# A nanobody against a cyanobacterial HEPN domain protein

The starting design was a nanobody (VHH) modelled against a helical face and adjoining loop of a HEPN domain-containing protein from Cyanobacteriota. All structures and binding outcomes here were computed, and none was measured experimentally.

Target sequence: MNCQQQNLMSKATESLEAAKLLRDNQYFDYSVSRAYYTMFYLAEAFLEGEAKTFSSHTAVISAFGRDFAKLGKVPREFHRFLIDAQSLRQTGDYGKFQAISAYQANQQIENATKFLTFARDYFKEF

Starting nanobody: DVQLVESGGGLVQPGGSLRLSCAASESKFSSYIMAWYRQGPGEQRELVAVILRNGDTTYADSVKGRFTISRDNAKNMVYLLMSNLRPEDTAVYYCNRLGRGPWGQGTQVTVSS

Computed backbone of the complex, before any changes:
Amino acid sequence: MNCQQQNLMSKATESLEAAKLLRDNQYFDYSVSRAYYTMFYLAEAFLEGEAKTFSSHTAVISAFGRDFAKLGKVPREFHRFLIDAQSLRQTGDYGKFQAISAYQANQQIENATKFLTFARDYFKEF
Amino acid sequence: DVQLVESGGGLVQPGGSLRLSCAASESKFSSYIMAWYRQGPGEQRELVAVILRNGDTTYADSVKGRFTISRDNAKNMVYLLMSNLRPEDTAVYYCNRLGRGPWGQGTQVTVSS
Repeated sequence: MNCQQQNLMSKATESLEAAKLLRDNQYFDYSVSRAYYTMFYLAEAFLEGEAKTFSSHTAVISAFGRDFAKLGKVPREFHRFLIDAQSLRQTGDYGKFQAISAYQANQQIENATKFLTFARDYFKEF
Repeated sequence: DVQLVESGGGLVQPGGSLRLSCAASESKFSSYIMAWYRQGPGEQRELVAVILRNGDTTYADSVKGRFTISRDNAKNMVYLLMSNLRPEDTAVYYCNRLGRGPWGQGTQVTVSS
């Protein structure tokens, strides 16, 4: 892992810790946002190994799906987790009649935990 | 026990700016996820901004683009720069570790013409 990948892995780890604390304090919309950023930073860490730069969150998510999930380099579910997390974060950020539930926050934290665990094992080989 | 002292509040006109400060007395300040909260008259305390140990931030929708949380780990300080203030920002502002008490006395911010 290069220095930027290490930084992104550290950001992911801290984001997940924040997501759990936010959930435990019933700030579920904040929790979902931090869980999304956990997985977003992980996707960036994979893409950084390919020396690519991106101008948007959508570009990062698309590239992760194309270059890693579709090619079988990572389980396809992690791309789905990232897409679903982005959609839920946007709903929570702007949708006043759709409150984020404890169940949704828990699910996002579980998904982010699986992704982080996989990423740690993946990058150990470097 | 962590002691937290908030300061920098005051009376300001709508559209004005203030910078709040939070001094922490604990040497392990750099290991904490820090937050600003606020409580208006007769309202519940609400989370306003969060700053992670690595400097990443998250904001309430009501303050995005107007408020900036920052930290100085060498000085054990957390700041909240508030710009384009509105009457609805009137509250007592508190800093704390994310999800934890105890609470300081807070600092009053009043936005009124």

Numbering runs sequentially along each chain, without an antibody numbering scheme.

The binder's CDR2 supplied many of the contacts. Its L52 lay against target E14, A18 and R34, while R53 formed salt bridges with E14 and E17, and N54 also met E14. Binder D56 and T58 both engaged target R34. From CDR1, I33 touched target A18, and from CDR3, L98 touched target L21 and L22. The framework took part too: Y37, L47 and A60 met the target around Y27 and Y30, and K64 paired with target D93, which also lay near the like-charged binder D61.

Each candidate carried one binder mutation, made in the best design so far.

## 1. T58→R

Compared with the starting design, T58→R was predicted to bind worse and was dropped. In CDR2, the threonine had rested against target Y30 and hydrogen-bonded to R34. With arginine, the binder could not be placed reliably. A long, positive side chain beside the positive R34 was probably a poor match.

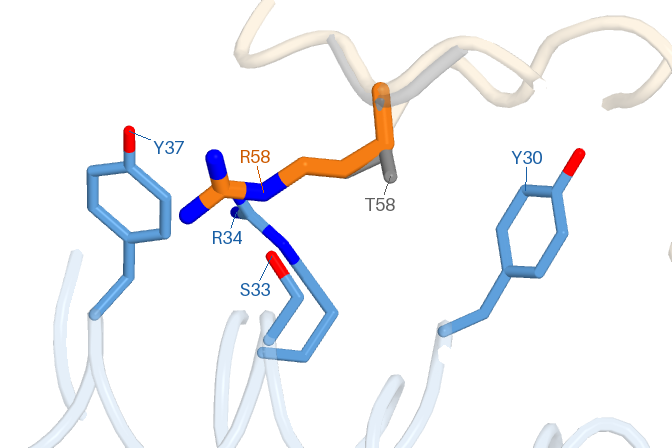
T58→R laid onto the earlier pose near target Y30, S33 and R34, with the old side chain gray, the new one orange and target residues blue. Throughout, dashed lines are the polar contacts of just the one model drawn; the discussion ignores those that don't recur across predictions.

## 2. G99→T

With G99→T, predicted binding went up sharply, and this candidate became the best design so far. The CDR3 glycine had only grazed target N25, whereas threonine made contact with L21. Its methyl group offered some nonpolar surface to that leucine, and replacing a flexible glycine may also have steadied the loop.

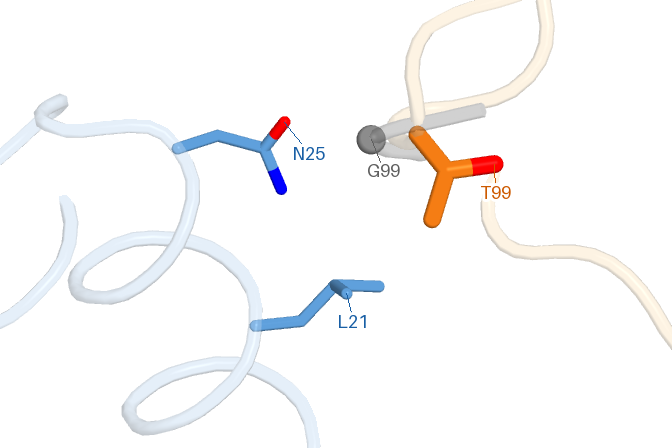
G99→T beside target L21 and N25.

## 3. N54→Y

N54→Y seemed inconsequential for predicted binding and was not kept. In the best design so far, this CDR2 asparagine hydrogen-bonded to target E14 through both backbone and side chain. Tyrosine preserved the backbone bond and the contact with E14, lost the side-chain bond, and reached target S10. The added surface may have offset the lost bond.

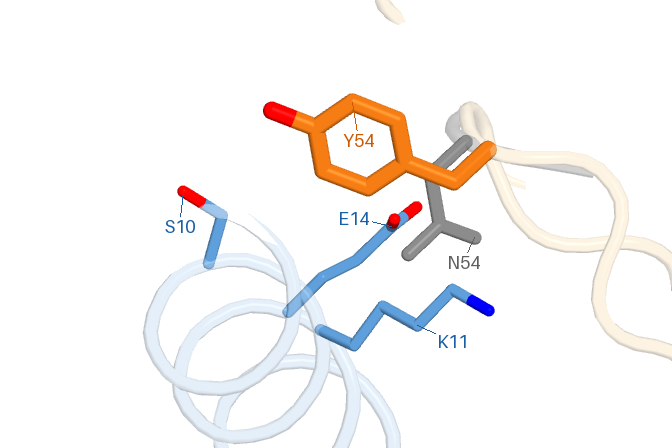
N54→Y near target S10, K11 and E14.

## 4. L98→F

In the L98→F candidate, predicted recognition of the target was far poorer than in the best design so far. The CDR3 leucine had nestled against target L21 and L22, and phenylalanine yielded no dependable model of the complex. Both residues are hydrophobic, so the larger, rigid ring was the likely difficulty. Leucine stayed.

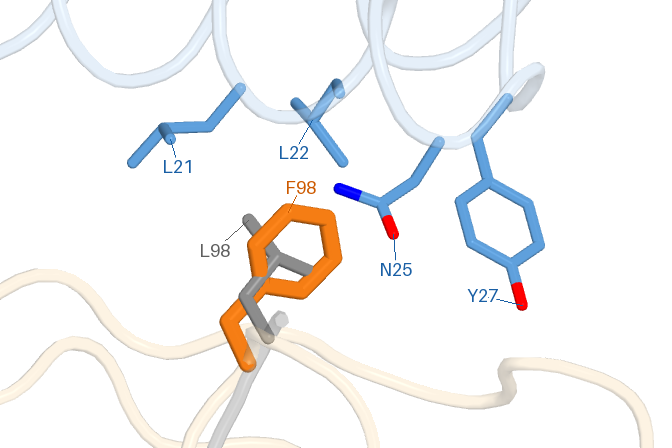
L98→F by target L21, L22, N25 and Y27.

## 5. I33→V

Against the best design so far, I33→V was computed to bind much worse and was set aside. The CDR1 isoleucine had covered target A18, and with valine the binder's position became uncertain. Alanine projects very little from a helix, so the binder may have needed isoleucine's extra carbon to reach it.

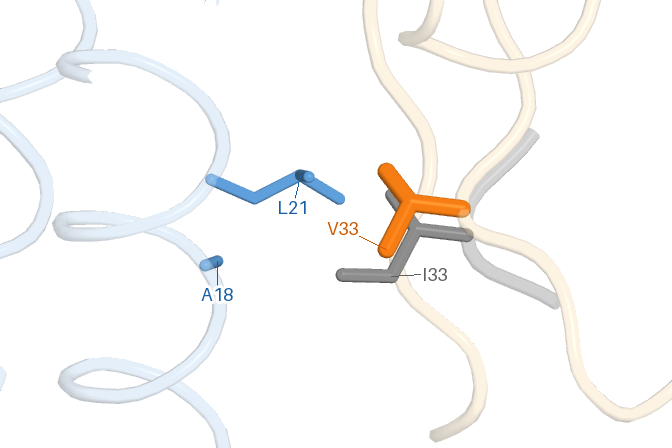
I33→V opposite target A18 and L21.

## 6. T58→P

Making T58→P sent predicted binding steeply down, and the mutation was discarded. No credible arrangement replaced the one in which threonine met target Y30 and R34. Proline has no polar side-chain group to offer R34, and its ring could also have distorted this stretch of binder backbone.

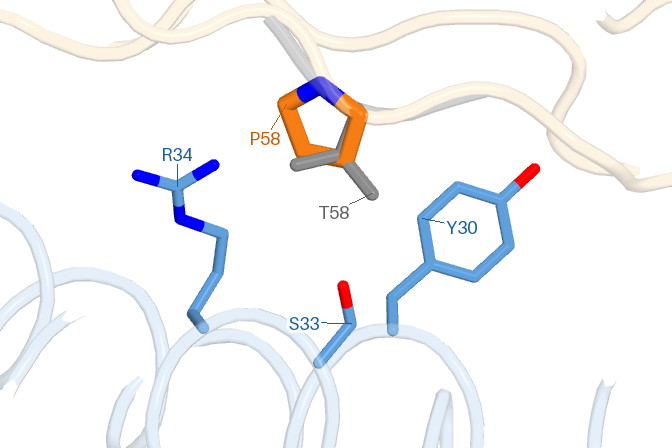
T58→P laid onto the earlier pose near target Y30, S33 and R34.

## 7. D56→N

D56→N appeared strongly unfavorable to predicted binding and was not adopted. The CDR2 aspartate had formed a salt bridge with target R34 and a hydrogen bond with Y41. Asparagine has almost the same shape but no charge, yet it left the complex poorly defined. This suggested that the negative charge itself mattered.

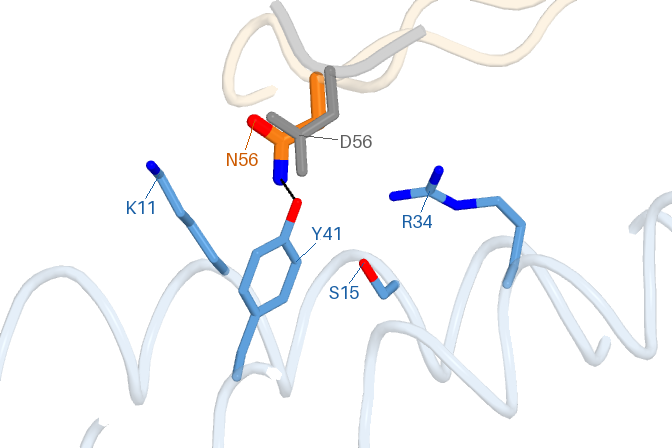
D56→N among target K11, S15, R34 and Y41.

## 8. L98→Y

For L98→Y, modelled recognition fell far below that of the best design so far, so leucine was again retained. Its contacts with target L21 and L22 gave way to an unreliable placement. Like phenylalanine, tyrosine probably brought too much bulk to this patch, and its hydroxyl was no remedy.

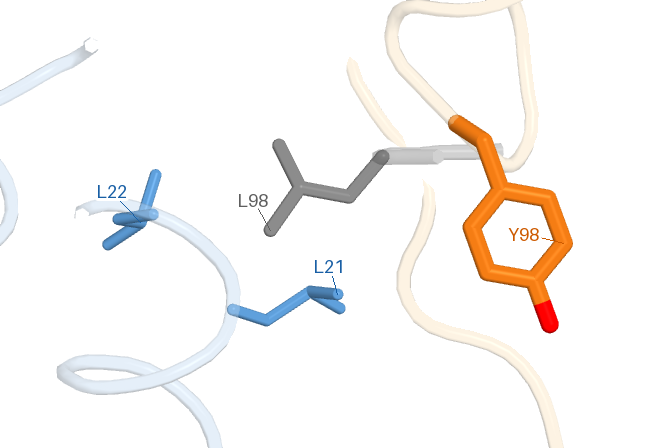
L98→Y laid onto the earlier pose beside target L21 and L22.

## 9. R53→D

R53→D was predicted to bind far worse than the best design so far and went no further. The CDR2 arginine had bridged to target E14 and E17, while the aspartate candidate had no convincing bound position. Reversing the charge presumably turned attraction to those glutamates into repulsion.

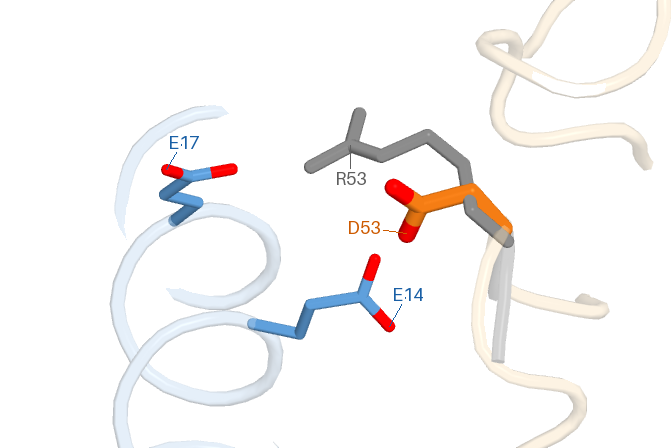
R53→D facing target E14 and E17.

## 10. T58→Y

With T58→Y, predicted binding went down, and the candidate was rejected. Threonine had met target Y30 and R34, but the binder now adopted a different pose, with tyrosine against target P75, F78 and F118 and hydrogen-bonded to the K114 backbone. These contacts belonged to another site and may mean that the ring fitted poorly at the original one.

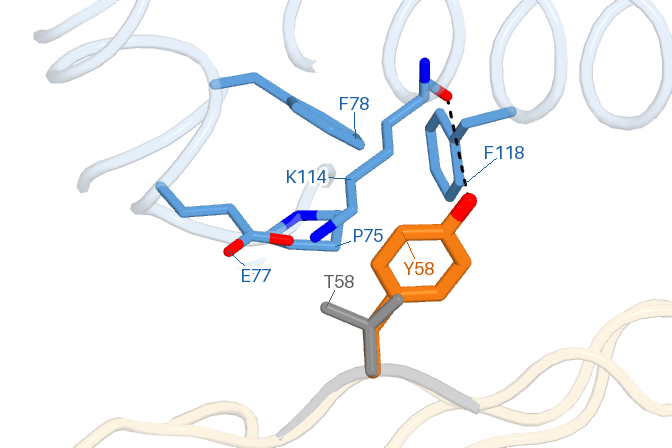
T58→Y near target P75, F78, K114 and F118, with the old binder laid onto the new pose.

## 11. L52→D

L52→D proved highly unfavorable to computed binding and was dropped. The CDR2 leucine had lain against target E14, A18 and R34, and aspartate gave no trustworthy complex. Although R34 might have welcomed an acid, the mutation removed nonpolar cover from A18 and put a negative charge near E14, probably at greater cost.

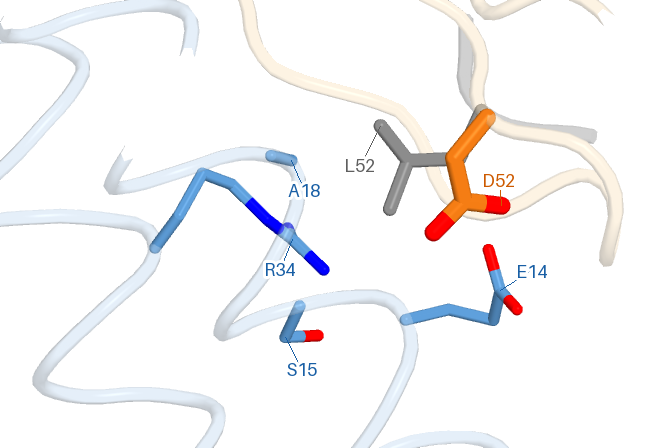
L52→D among target E14, S15, A18 and R34.

## 12. D56→S

In the D56→S candidate, predicted recognition was much poorer than in the best design so far, and aspartate stayed. Serine only brushed target R34 and Y41, making neither the salt bridge nor the hydrogen bond. Short and neutral, it supported the inference that this position needed a carboxylate.

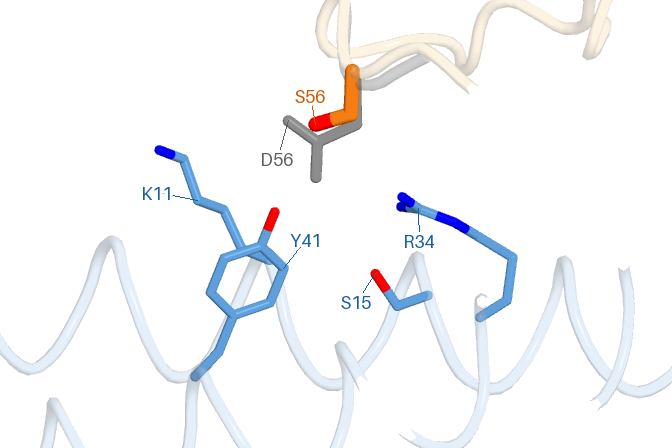
D56→S near target K11, S15, R34 and Y41.

## 13. D56→I

Set against the best design so far, D56→I was predicted to bind much worse and was not kept. Isoleucine could reproduce neither of aspartate's polar bonds to target R34 and Y41, and the binder's placement was unresolved. All three replacements had removed the charge, their likeliest shared defect.

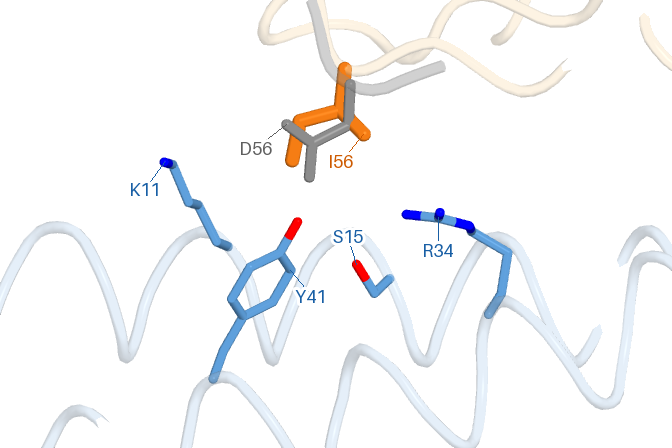
D56→I near target K11, S15, R34 and Y41.

## 14. L52→F

Introducing L52→F lowered predicted binding greatly, so leucine remained. Phenylalanine preserved the nonpolar character but produced no reliable fit. The space that leucine occupied among target E14, A18 and R34 apparently selected for shape as well as hydrophobicity.

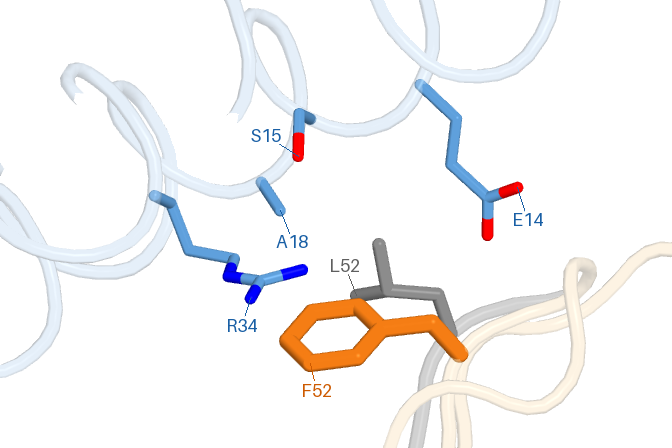
L52→F among target E14, S15, A18 and R34.

## 15. T58→E

T58→E appeared strongly favorable to predicted binding and joined G99→T in the best design so far. Glutamate kept threonine's contact with target Y30, lay along R34, and replaced the hydrogen bond to that arginine with a salt bridge. It also hydrogen-bonded to target S33.

Binder D56 and E58 now both offered negative charge to R34. A flexible acid probably suited this spot because its carbon chain could rest on Y30 while its tip reached polar partners. Arginine, proline and tyrosine had all lacked that acidic tip.

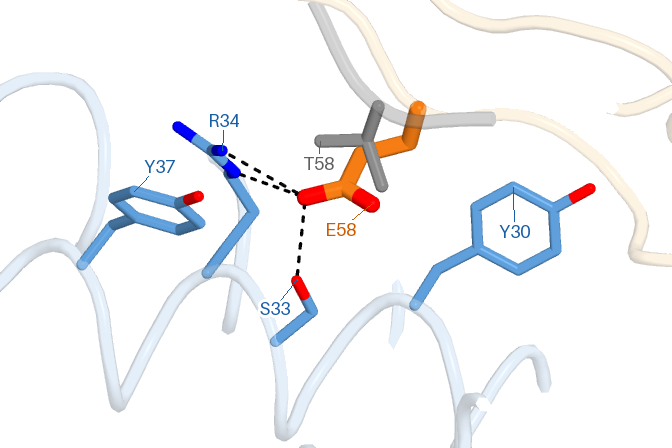
T58→E beside target Y30, S33, R34 and Y37.

## 16. L52→R

With L52→R, modelled recognition was far poorer than in the best design so far, and the mutation was discarded. Leucine's contacts with target E14, A18 and R34 were lost to an uncertain placement. Arginine might have paired with E14, but it was probably too long and too close to the positive R34. Neither charge nor an aromatic ring had substituted for leucine.

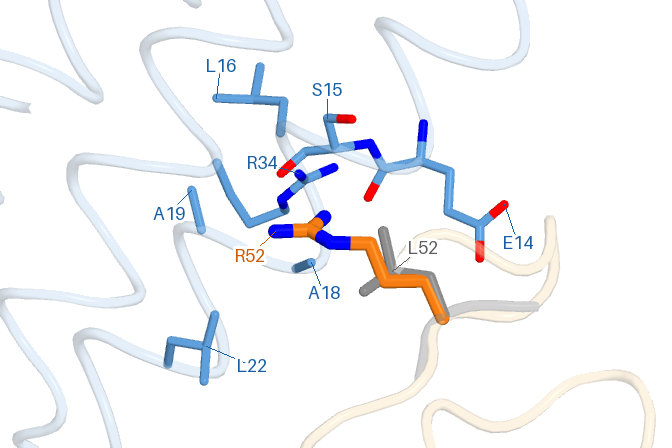
L52→R laid onto the earlier pose near target E14, A18, L22 and R34.

## 17. R53→T

R53→T was computed to bind worse than the best design so far and was not carried forward. Threonine kept the backbone hydrogen bond to target E14 and made another through its side chain, but the salt bridges to E14 and E17 disappeared. Together with the larger predicted loss for aspartate, this suggested a preference for positive over neutral, and neutral over negative.

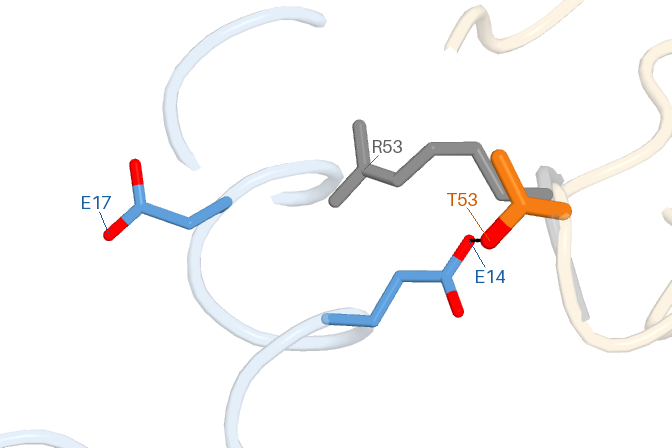
R53→T facing target E14 and E17.

## 18. L98→V

Making L98→V raised predicted binding, and valine entered the best design so far. Although smaller than leucine, it kept the contacts with target L21 and L22 and added N25 and Y27.

The interface shifted elsewhere too. Binder I33 reached target L21, binder Y37 regained contact with target Y27, and the T99 backbone hydrogen-bonded to Y27. Meanwhile, binder R53 and N54 lost their hydrogen bonds to target E14. The compact side chain may have let the CDR3 side settle closer, outweighing that loss, which would also fit the poor predictions for aromatic rings here.

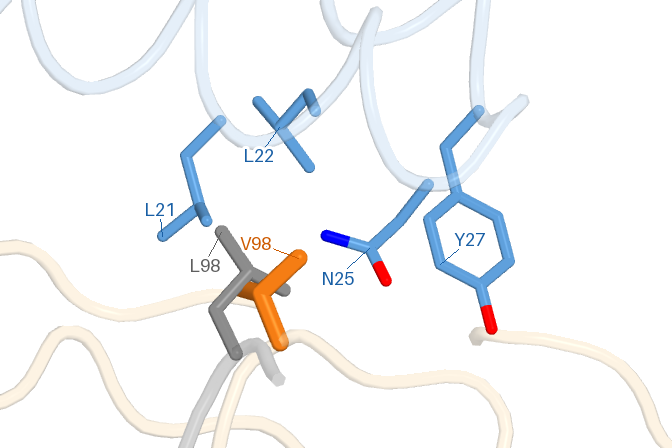
L98→V by target L21, L22, N25 and Y27.

## 19. V98→W

V98→W looked strongly unfavorable to predicted binding, and valine was retained. Valine had fitted among target L21, L22, N25 and Y27, whereas tryptophan left no well-defined complex. As with phenylalanine and tyrosine, the ring system was probably too large for the space.

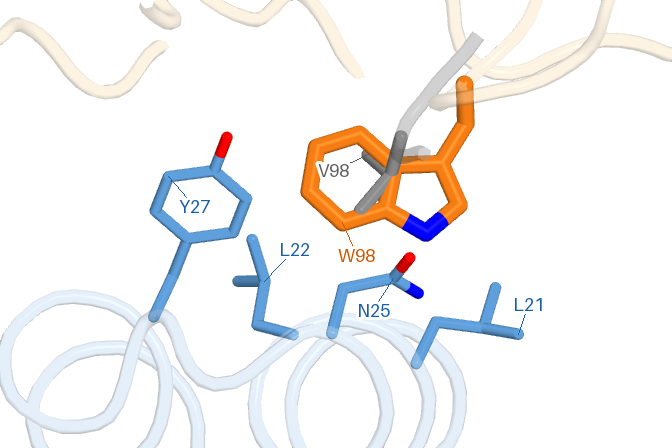
V98→W by target L21, L22, N25 and Y27.

## The final design and the target's preferences

The best design overall combined T58→E, L98→V and G99→T. It was predicted to bind far better than the starting nanobody, and its interface was modelled with confidence.

Final nanobody: DVQLVESGGGLVQPGGSLRLSCAASESKFSSYIMAWYRQGPGEQRELVAVILRNGDTEYADSVKGRFTISRDNAKNMVYLLMSNLRPEDTAVYYCNRVTRGPWGQGTQVTVSS

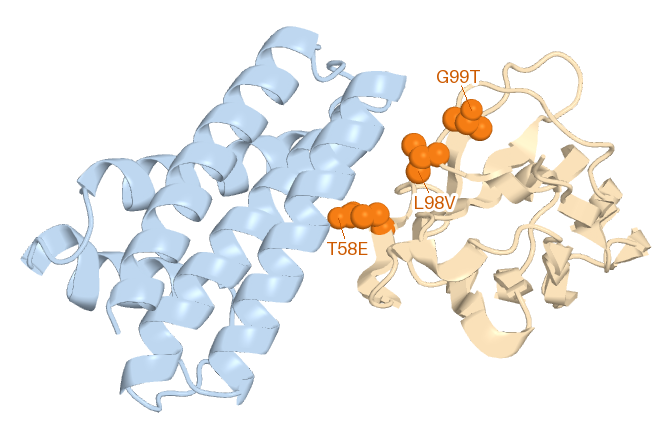
The whole final complex, with the target pale blue, the binder pale orange and the side chains changed from the start shown as orange spheres.

The predictions favored matching the target's charges through CDR2. Target R34 was best served by binder D56 and E58, which also hydrogen-bonded to target Y41 and S33, respectively. Target E14 and E17 favored the positive binder R53. Binder position 54 was more tolerant, accepting asparagine or tyrosine about equally.

Around target A18, L21 and L22, the predictions favored aliphatic side chains of the right size: isoleucine at binder position 33, leucine at 52 and valine at 98. Threonine was preferred to glycine at 99, although its final contact was a backbone hydrogen bond to target Y27, so its benefit may partly reflect loop shape. Framework contacts with target Y27, Y30 and D93 persisted, but those binder positions were not varied.

The predictions argued against removing the charge at binder position 53 or 56, shortening I33, introducing charge at 52, or placing arginine, proline or tyrosine at 58. Aromatic rings at 52 or 98 were consistently disfavored, suggesting that this face rewards a close aliphatic fit more than added bulk.